Client: The target is an MmcQ/YjbR family DNA-binding protein from Prevotellaceae.

Target sequence: MNIEELRAYCLSLETVEEKFPFAKIKGGESVLVFYVCNHIFAMVDLDDSDIVNIKCQPERIVDLREHCEWAGKASHMNNKYWLGMRLSGVPDDTAKELISNSYSIVKEKYRKKKR

Starting binder sequence: MTDDERKKLTFKLLAKILNDNDGEISEKAKILKKDPSDENFDAFMDFLMDFILKRIQGITDDELLKKSGGYQGEDDFFTVLWDKYLN

Backbone model:
Amino acid sequence: MNIEELRAYCLSLETVEEKFPFAKIKGGESVLVFYVCNHIFAMVDLDDSDIVNIKCQPERIVDLREHCEWAGKASHMNNKYWLGMRLSGVPDDTAKELISNSYSIVKEKYRKKKR
Amino acid sequence: MTDDERKKLTFKLLAKILNDNDGEISEKAKILKKDPSDENFDAFMDFLMDFILKRIQGITDDELLKKSGGYQGEDDFFTVLWDKYLN
Repeated sequence: MNIEELRAYCLSLETVEEKFPFAKIKGGESVLVFYVCNHIFAMVDLDDSDIVNIKCQPERIVDLREHCEWAGKASHMNNKYWLGMRLSGVPDDTAKELISNSYSIVKEKYRKKKR
Repeated sequence: MTDDERKKLTFKLLAKILNDNDGEISEKAKILKKDPSDENFDAFMDFLMDFILKRIQGITDDELLKKSGGYQGEDDFFTVLWDKYLN
């Protein structure tokens, strides 16, 4: 999966917003974030665009890092809850499932705060 | 200084700013945690961006080196922001 396919898949999910929240900060212009329910579920630094940071179940993160070369440390995120996924190494269907898993974790957690 | 080095030092300084001002930032975050509406999210992010920009506005490379060099914490800016204030 490349960065263009990543953006397309994230935006295909319901009510996703794509933002550069640190665009006014020197050095933050390259940080692309995908939100659902005003909470991040995916982050990529476009200056290191082969690594996507996604939320995942802690036990699953441990398993993925042990068994998958494309599964590593998240960049600038709490590594207990965030997985660094190398886009060039991950199978496309696995990448889509992991992105959807992150989206669902975030959406489910914050859906209960409905106004 | 290279652009990559400046970026790394800038985010190191941002992490220091968050840690040095945890009390004030945490107080603002409480409103959002109690009522996670779009309005309160936008208000918190506006507060935080203004808070940060006022402290780094016009910073020179020499000032950046001096101010970021005092931070010994292991946490980066994104970890502090997402895990402490937005989670």

Consultant: All structures and binding outcomes here are computed predictions, not measurements.

Client: The first round makes the replacement W82H in the binder's fourth helix. What happens?

Consultant: Predicted affinity falls. The binder's Trp82 lies against the target's Phe22, Val33 and Ile40, whereas the histidine version cannot be placed reliably. The smaller ring may cover that nonpolar patch less well. The starting design remains the template, the best so far and the basis for the next replacement.

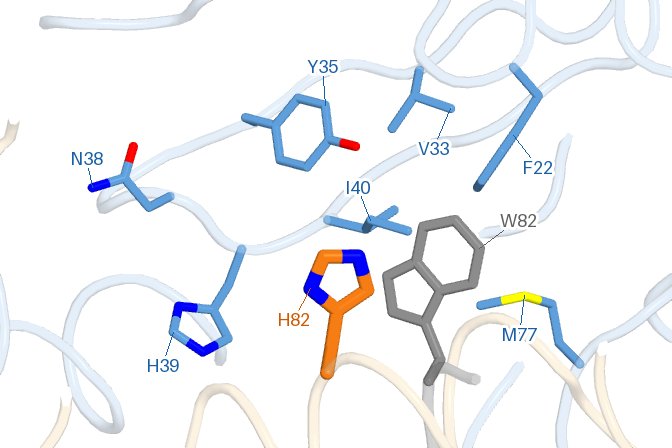
W82H is shown with the old side chain in gray, the new one in orange and target residues, including Phe22, Val33 and Ile40, in blue. Each close-up shows one of several predicted models, with close polar atoms joined by dashes; the text counts only contacts that most of the models share.

Client: What about L14D, in the first helix?

Consultant: It lowers predicted affinity, so leucine stays. The binder's Leu14 touches the target's Ile25, and with aspartate no dependable binding arrangement emerges. A charge is probably unwelcome beside that hydrocarbon side chain.

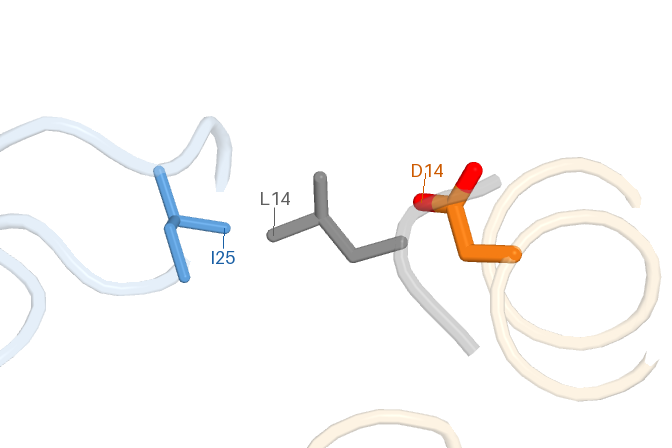
L14D is shown beside the target's Ile25.

Client: And F41Y, in the second helix?

Consultant: Predicted affinity holds about level, and the template is unchanged. The binder's Phe41 rests against the target's Asn38. Tyrosine keeps that contact and also meets the target's Tyr35, forming a hydrogen bond that may only repay the cost of taking its hydroxyl out of water.

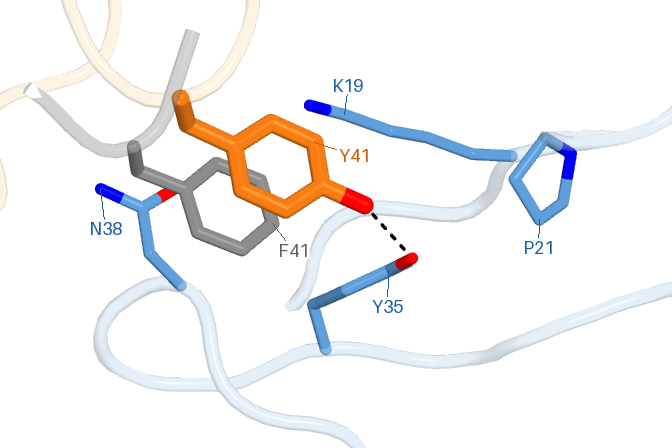
F41Y appears with the target's Lys19, Pro21, Tyr35 and Asn38.

Client: How does G70Q fare in the third helix?

Consultant: There is little change in predicted affinity, so it is not kept. Neither glycine nor glutamine makes lasting contact with the target here. Elsewhere, the binder's Phe78 gains contact with the target's Met43, without evident benefit.

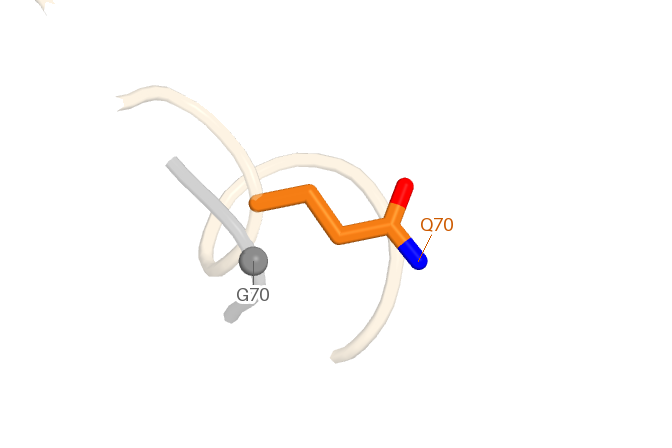
G70Q is shown with no target residue close enough to draw.

Client: What does L14M do in the first helix?

Consultant: Predicted affinity rises, and L14M enters the template. Like leucine, methionine touches the target's Ile25. The binder's Ile56 now reaches that residue too, and its Phe11 and Asp75 engage the target's His76, although some other contacts lapse. A flexible side chain that stays nonpolar, unlike aspartate, may let the surfaces settle together better.

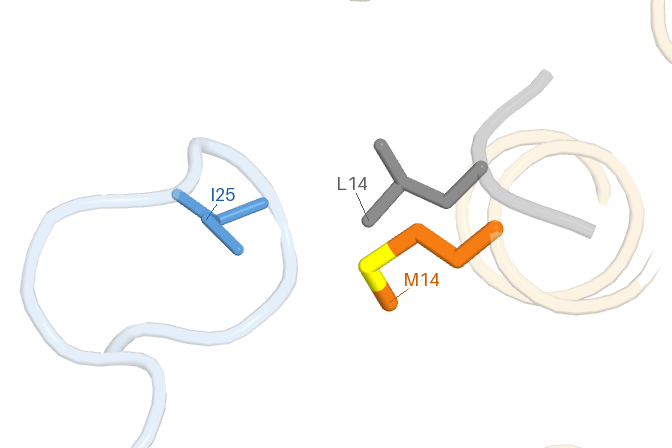
L14M is shown beside the target's Ile25.

Client: What comes of T79D, in the fourth helix?

Consultant: Predicted affinity drops, so threonine stays. The binder's Thr79 touches the target's Met77 and Asn78 and hydrogen-bonds to the latter's backbone. Aspartate preserves the asparagine contacts but loses the methionine, plausibly because it lacks threonine's methyl group.

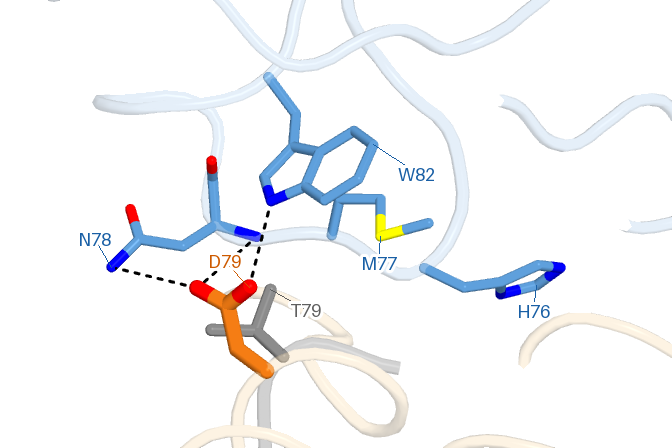
T79D appears with the target's His76, Met77, Asn78 and Trp82.

Client: And V80I, next door?

Consultant: This round lowers predicted affinity, and the template keeps valine. Neither side chain steadily touches the target, so the effect looks indirect. The binder's Asp75 and Phe77 lose hydrogen bonds to the target's His76, which may contribute.

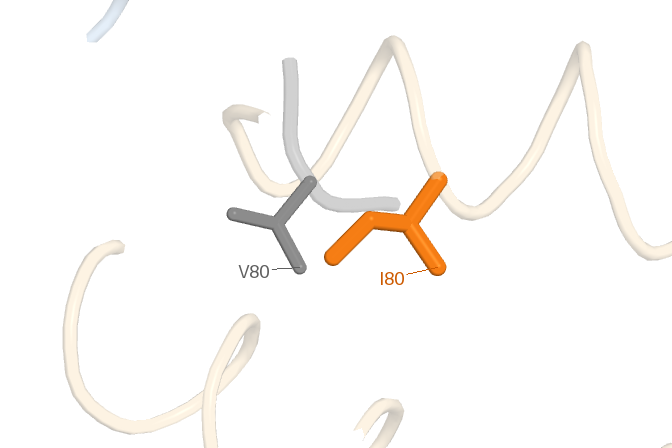
V80I is shown with no target residue near enough to include.

Client: What happens with K7Q, in the first helix?

Consultant: Predicted affinity falls sharply, so lysine stays. The binder's Lys7 forms salt bridges with the target's Asp45 and Asp47, hydrogen-bonds to its Ser30 and touches its Gly27. Glutamine merely grazes that glycine, and the binder shifts position. The positive charge seems to anchor this helix at the acidic pair.

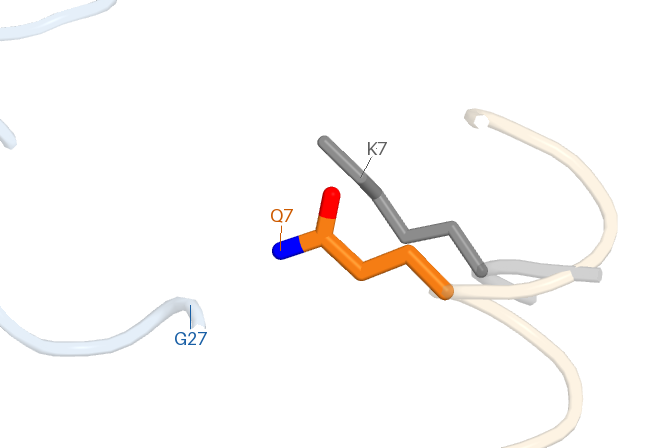
K7Q is shown near the target's Gly27, with the old binder overlaid on the new pose.

Client: How about F41P, in the second helix?

Consultant: Predicted affinity declines, and the replacement is dropped. Proline retains little of phenylalanine's contact with the target's Asn38, and the binder's Asp38 loses its hydrogen bond to that residue. Since tyrosine is tolerated, an aromatic ring seems useful here, and proline may also distort the helix.

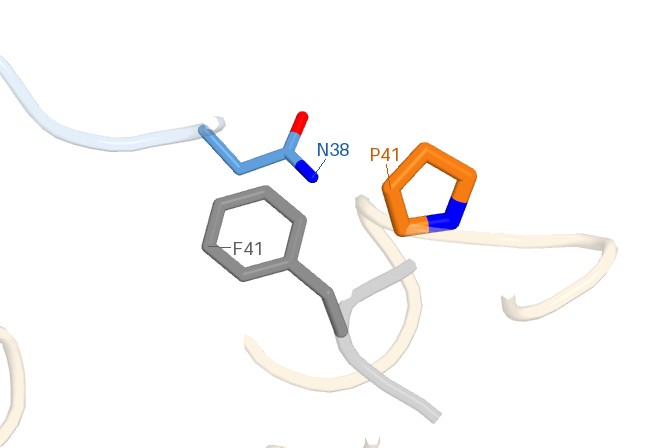
F41P is shown beside the target's Asn38.

Client: What does F11T do in the first helix?

Consultant: It brings a large fall in predicted affinity and is not kept. The binder's Phe11 spans the target's Gly28, Val31 and His76, while threonine reaches only the histidine. The binder moves, and its Lys7 and Asp38 lose hydrogen bonds. The broad ring probably helps seat the whole helix.

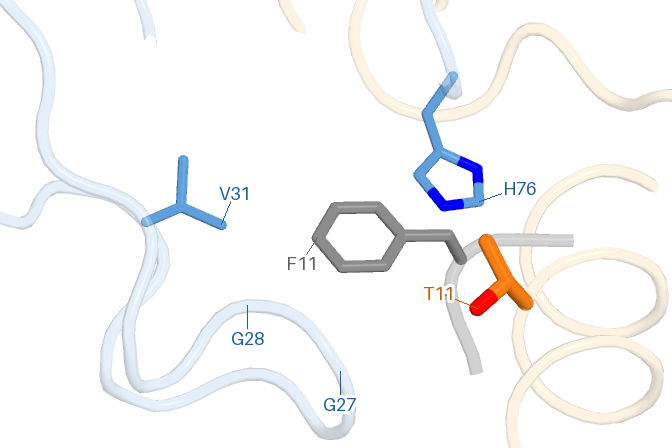
F11T appears with the target's Gly27, Gly28, Val31 and His76.

Client: And L81W, in the fourth helix?

Consultant: Predicted affinity falls steeply, so leucine remains. The binder's Leu81 sits against the target's Phe22, but the tryptophan version has no trustworthy placement. Crowding by the much larger ring is a reasonable guess.

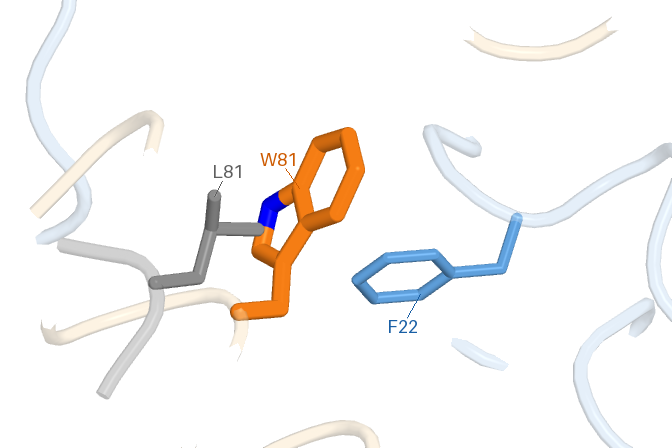
L81W is shown beside the target's Phe22.

Client: What about W82L, one position along?

Consultant: Predicted affinity goes down, leaving the template as it is. There, the binder's Trp82 contacts the target's Phe22, Tyr35, His39 and Ile40. Leucine trades these for the target's own Trp82, suggesting that nonpolar character alone is not enough at this position.

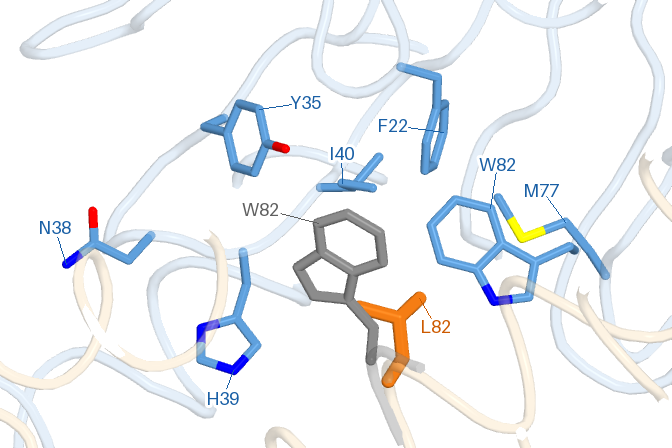
W82L appears with target residues including Phe22, Tyr35, His39, Ile40 and Trp82.

Client: How does N87E fare, at the binder's C-terminus?

Consultant: Predicted affinity is essentially unchanged, so asparagine stays. Its hydrogen bond to the target's Tyr110 gives way to one from the glutamate's backbone to the target's Lys113. That looks like an even exchange at the end of the chain.

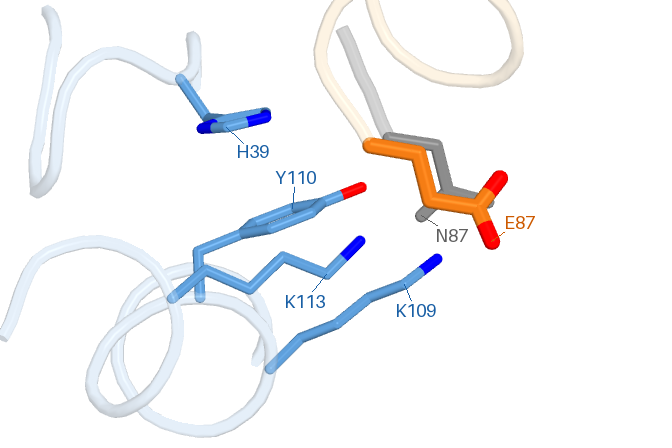
N87E appears with the target's His39, Lys109, Tyr110 and Lys113.

Client: What comes of I56F, in the second helix?

Consultant: Predicted affinity drops heavily, and isoleucine is retained. The binder's Ile56 meets the target's Ile25, whereas phenylalanine finds no stable partner on the target. Hydrogen bonds to the target's His76 also disappear. The rigid ring may fit poorly where a branched side chain sits comfortably.

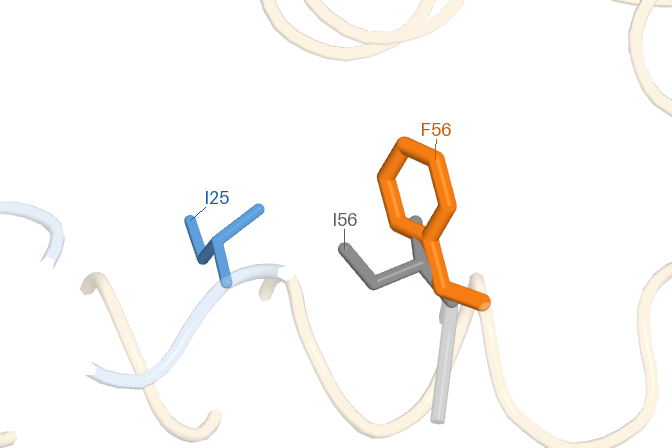
I56F is shown beside the target's Ile25.

Client: And W82E, in the fourth helix?

Consultant: Predicted affinity rises, so W82E joins L14M in the template. Glutamate gives up tryptophan's broad packing for a hydrogen bond to the target's His39, while the binder's Phe11 picks up the target's Phe22. Given the histidine and leucine results, giving up tryptophan seems to pay when a well-placed polar interaction takes over.

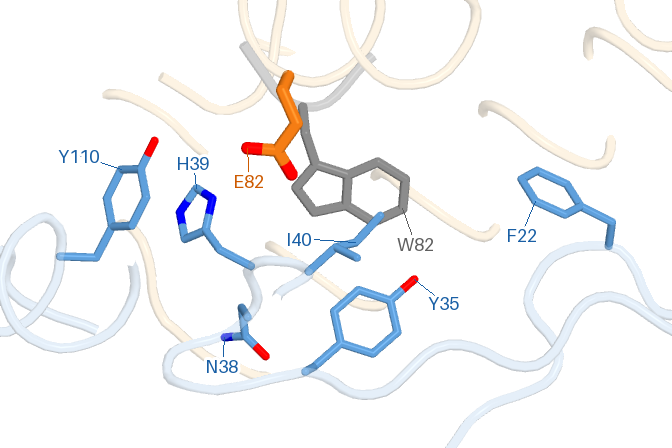
W82E appears with target residues including Phe22, His39, Ile40 and Tyr110.

Client: What does V80I do in the fourth helix of this template?

Consultant: Here it raises predicted affinity and is carried forward. Position 80 still has no persistent contact with the target, and no contacts change elsewhere, so they do not explain the gain. The same replacement is unfavorable before W82E, which shows that an outcome can depend on the surrounding sequence.

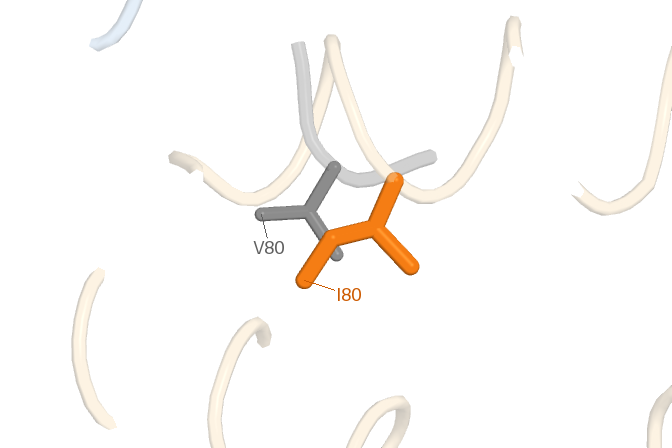
V80I is shown with no target residue within drawing distance.

Client: What happens with E82N, in the same helix?

Consultant: A steep fall in predicted affinity follows, so glutamate stays. In the template, the binder's Glu82 hydrogen-bonds to the target's His39 and Tyr110. Asparagine instead touches the target's Ile40 and bonds to its backbone. Being shorter and neutral, it probably cannot serve the same partners.

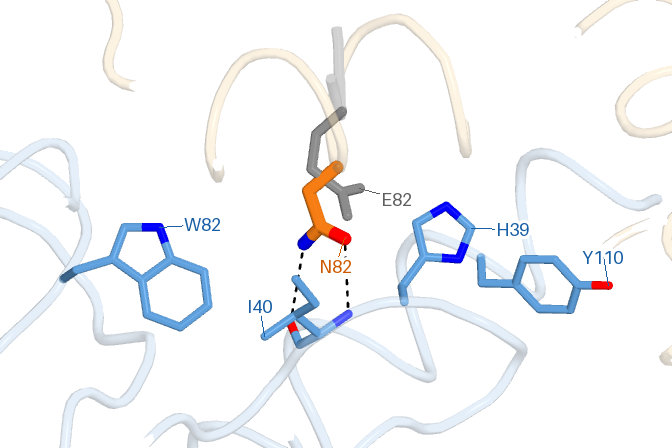
E82N appears with the target's His39, Ile40, Trp82 and Tyr110.

Client: And E82S?

Consultant: Predicted affinity falls far below the template's, and serine is not adopted. The bonds to the target's His39 and Tyr110 vanish, and serine makes no lasting contact of its own. This again points to glutamate's reach, its charge or both.

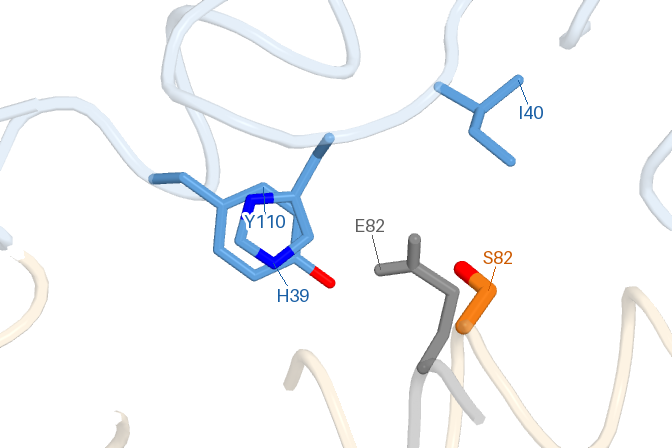
E82S appears with the target's His39, Ile40 and Tyr110.

Client: How about K33E, in the first helix?

Consultant: Predicted affinity stays about the same, and the template stands. Neither side chain engages the target steadily, which may be why reversing the charge matters little. A new hydrogen bond from the backbone of the binder's Leu86 to the target's His39 brings no clear advantage.

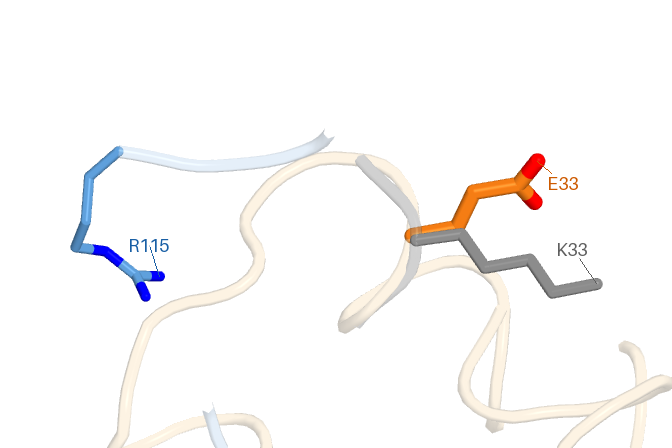
K33E is shown near the target's Arg115.

Client: Which design comes out best overall?

Consultant: The one carrying L14M, V80I and W82E. Its predicted affinity is far above the starting design's, and its interface is modelled with confidence.

Final binder sequence: MTDDERKKLTFKLMAKILNDNDGEISEKAKILKKDPSDENFDAFMDFLMDFILKRIQGITDDELLKKSGGYQGEDDFFTILEDKYLN

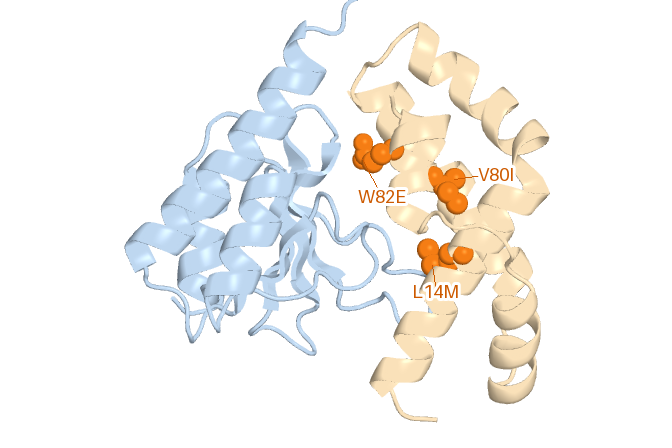
The final complex is shown with the target in pale blue, the binder in pale orange and the side chains changed by L14M, V80I and W82E as orange spheres.

Client: So what does this target want from a binder?

Consultant: The predictions favor a nonpolar center with polar anchors around it. In the final design, the binder's Phe11, Met14, Met49, Phe77 and Phe78 gather around the target's Phe22, while its Ile52 and Ile56 meet the target's Ile25. Among the side chains compared, the preferences are phenylalanine at binder position 11, methionine at 14, an aromatic ring at 41, isoleucine at 56 and leucine at 81.

The best-supported anchors are the binder's Lys7, facing the target's Asp45 and Asp47, and the binder's Glu82, reaching the target's His39 and Tyr110. The binder's Asp42 and Asp50 also pair with the target's Lys19 and Lys24, though no round tests them. Isoleucine at binder position 80 is favored with glutamate at 82, but not with tryptophan there.

The predictions argue against neutralizing binder position 7, shrinking 11, placing aspartate at 14 or 79, putting proline at 41, forcing bulky rings into 56 or 81, or shortening the glutamate at 82. An extra hydrogen bond alone does not guarantee higher predicted affinity.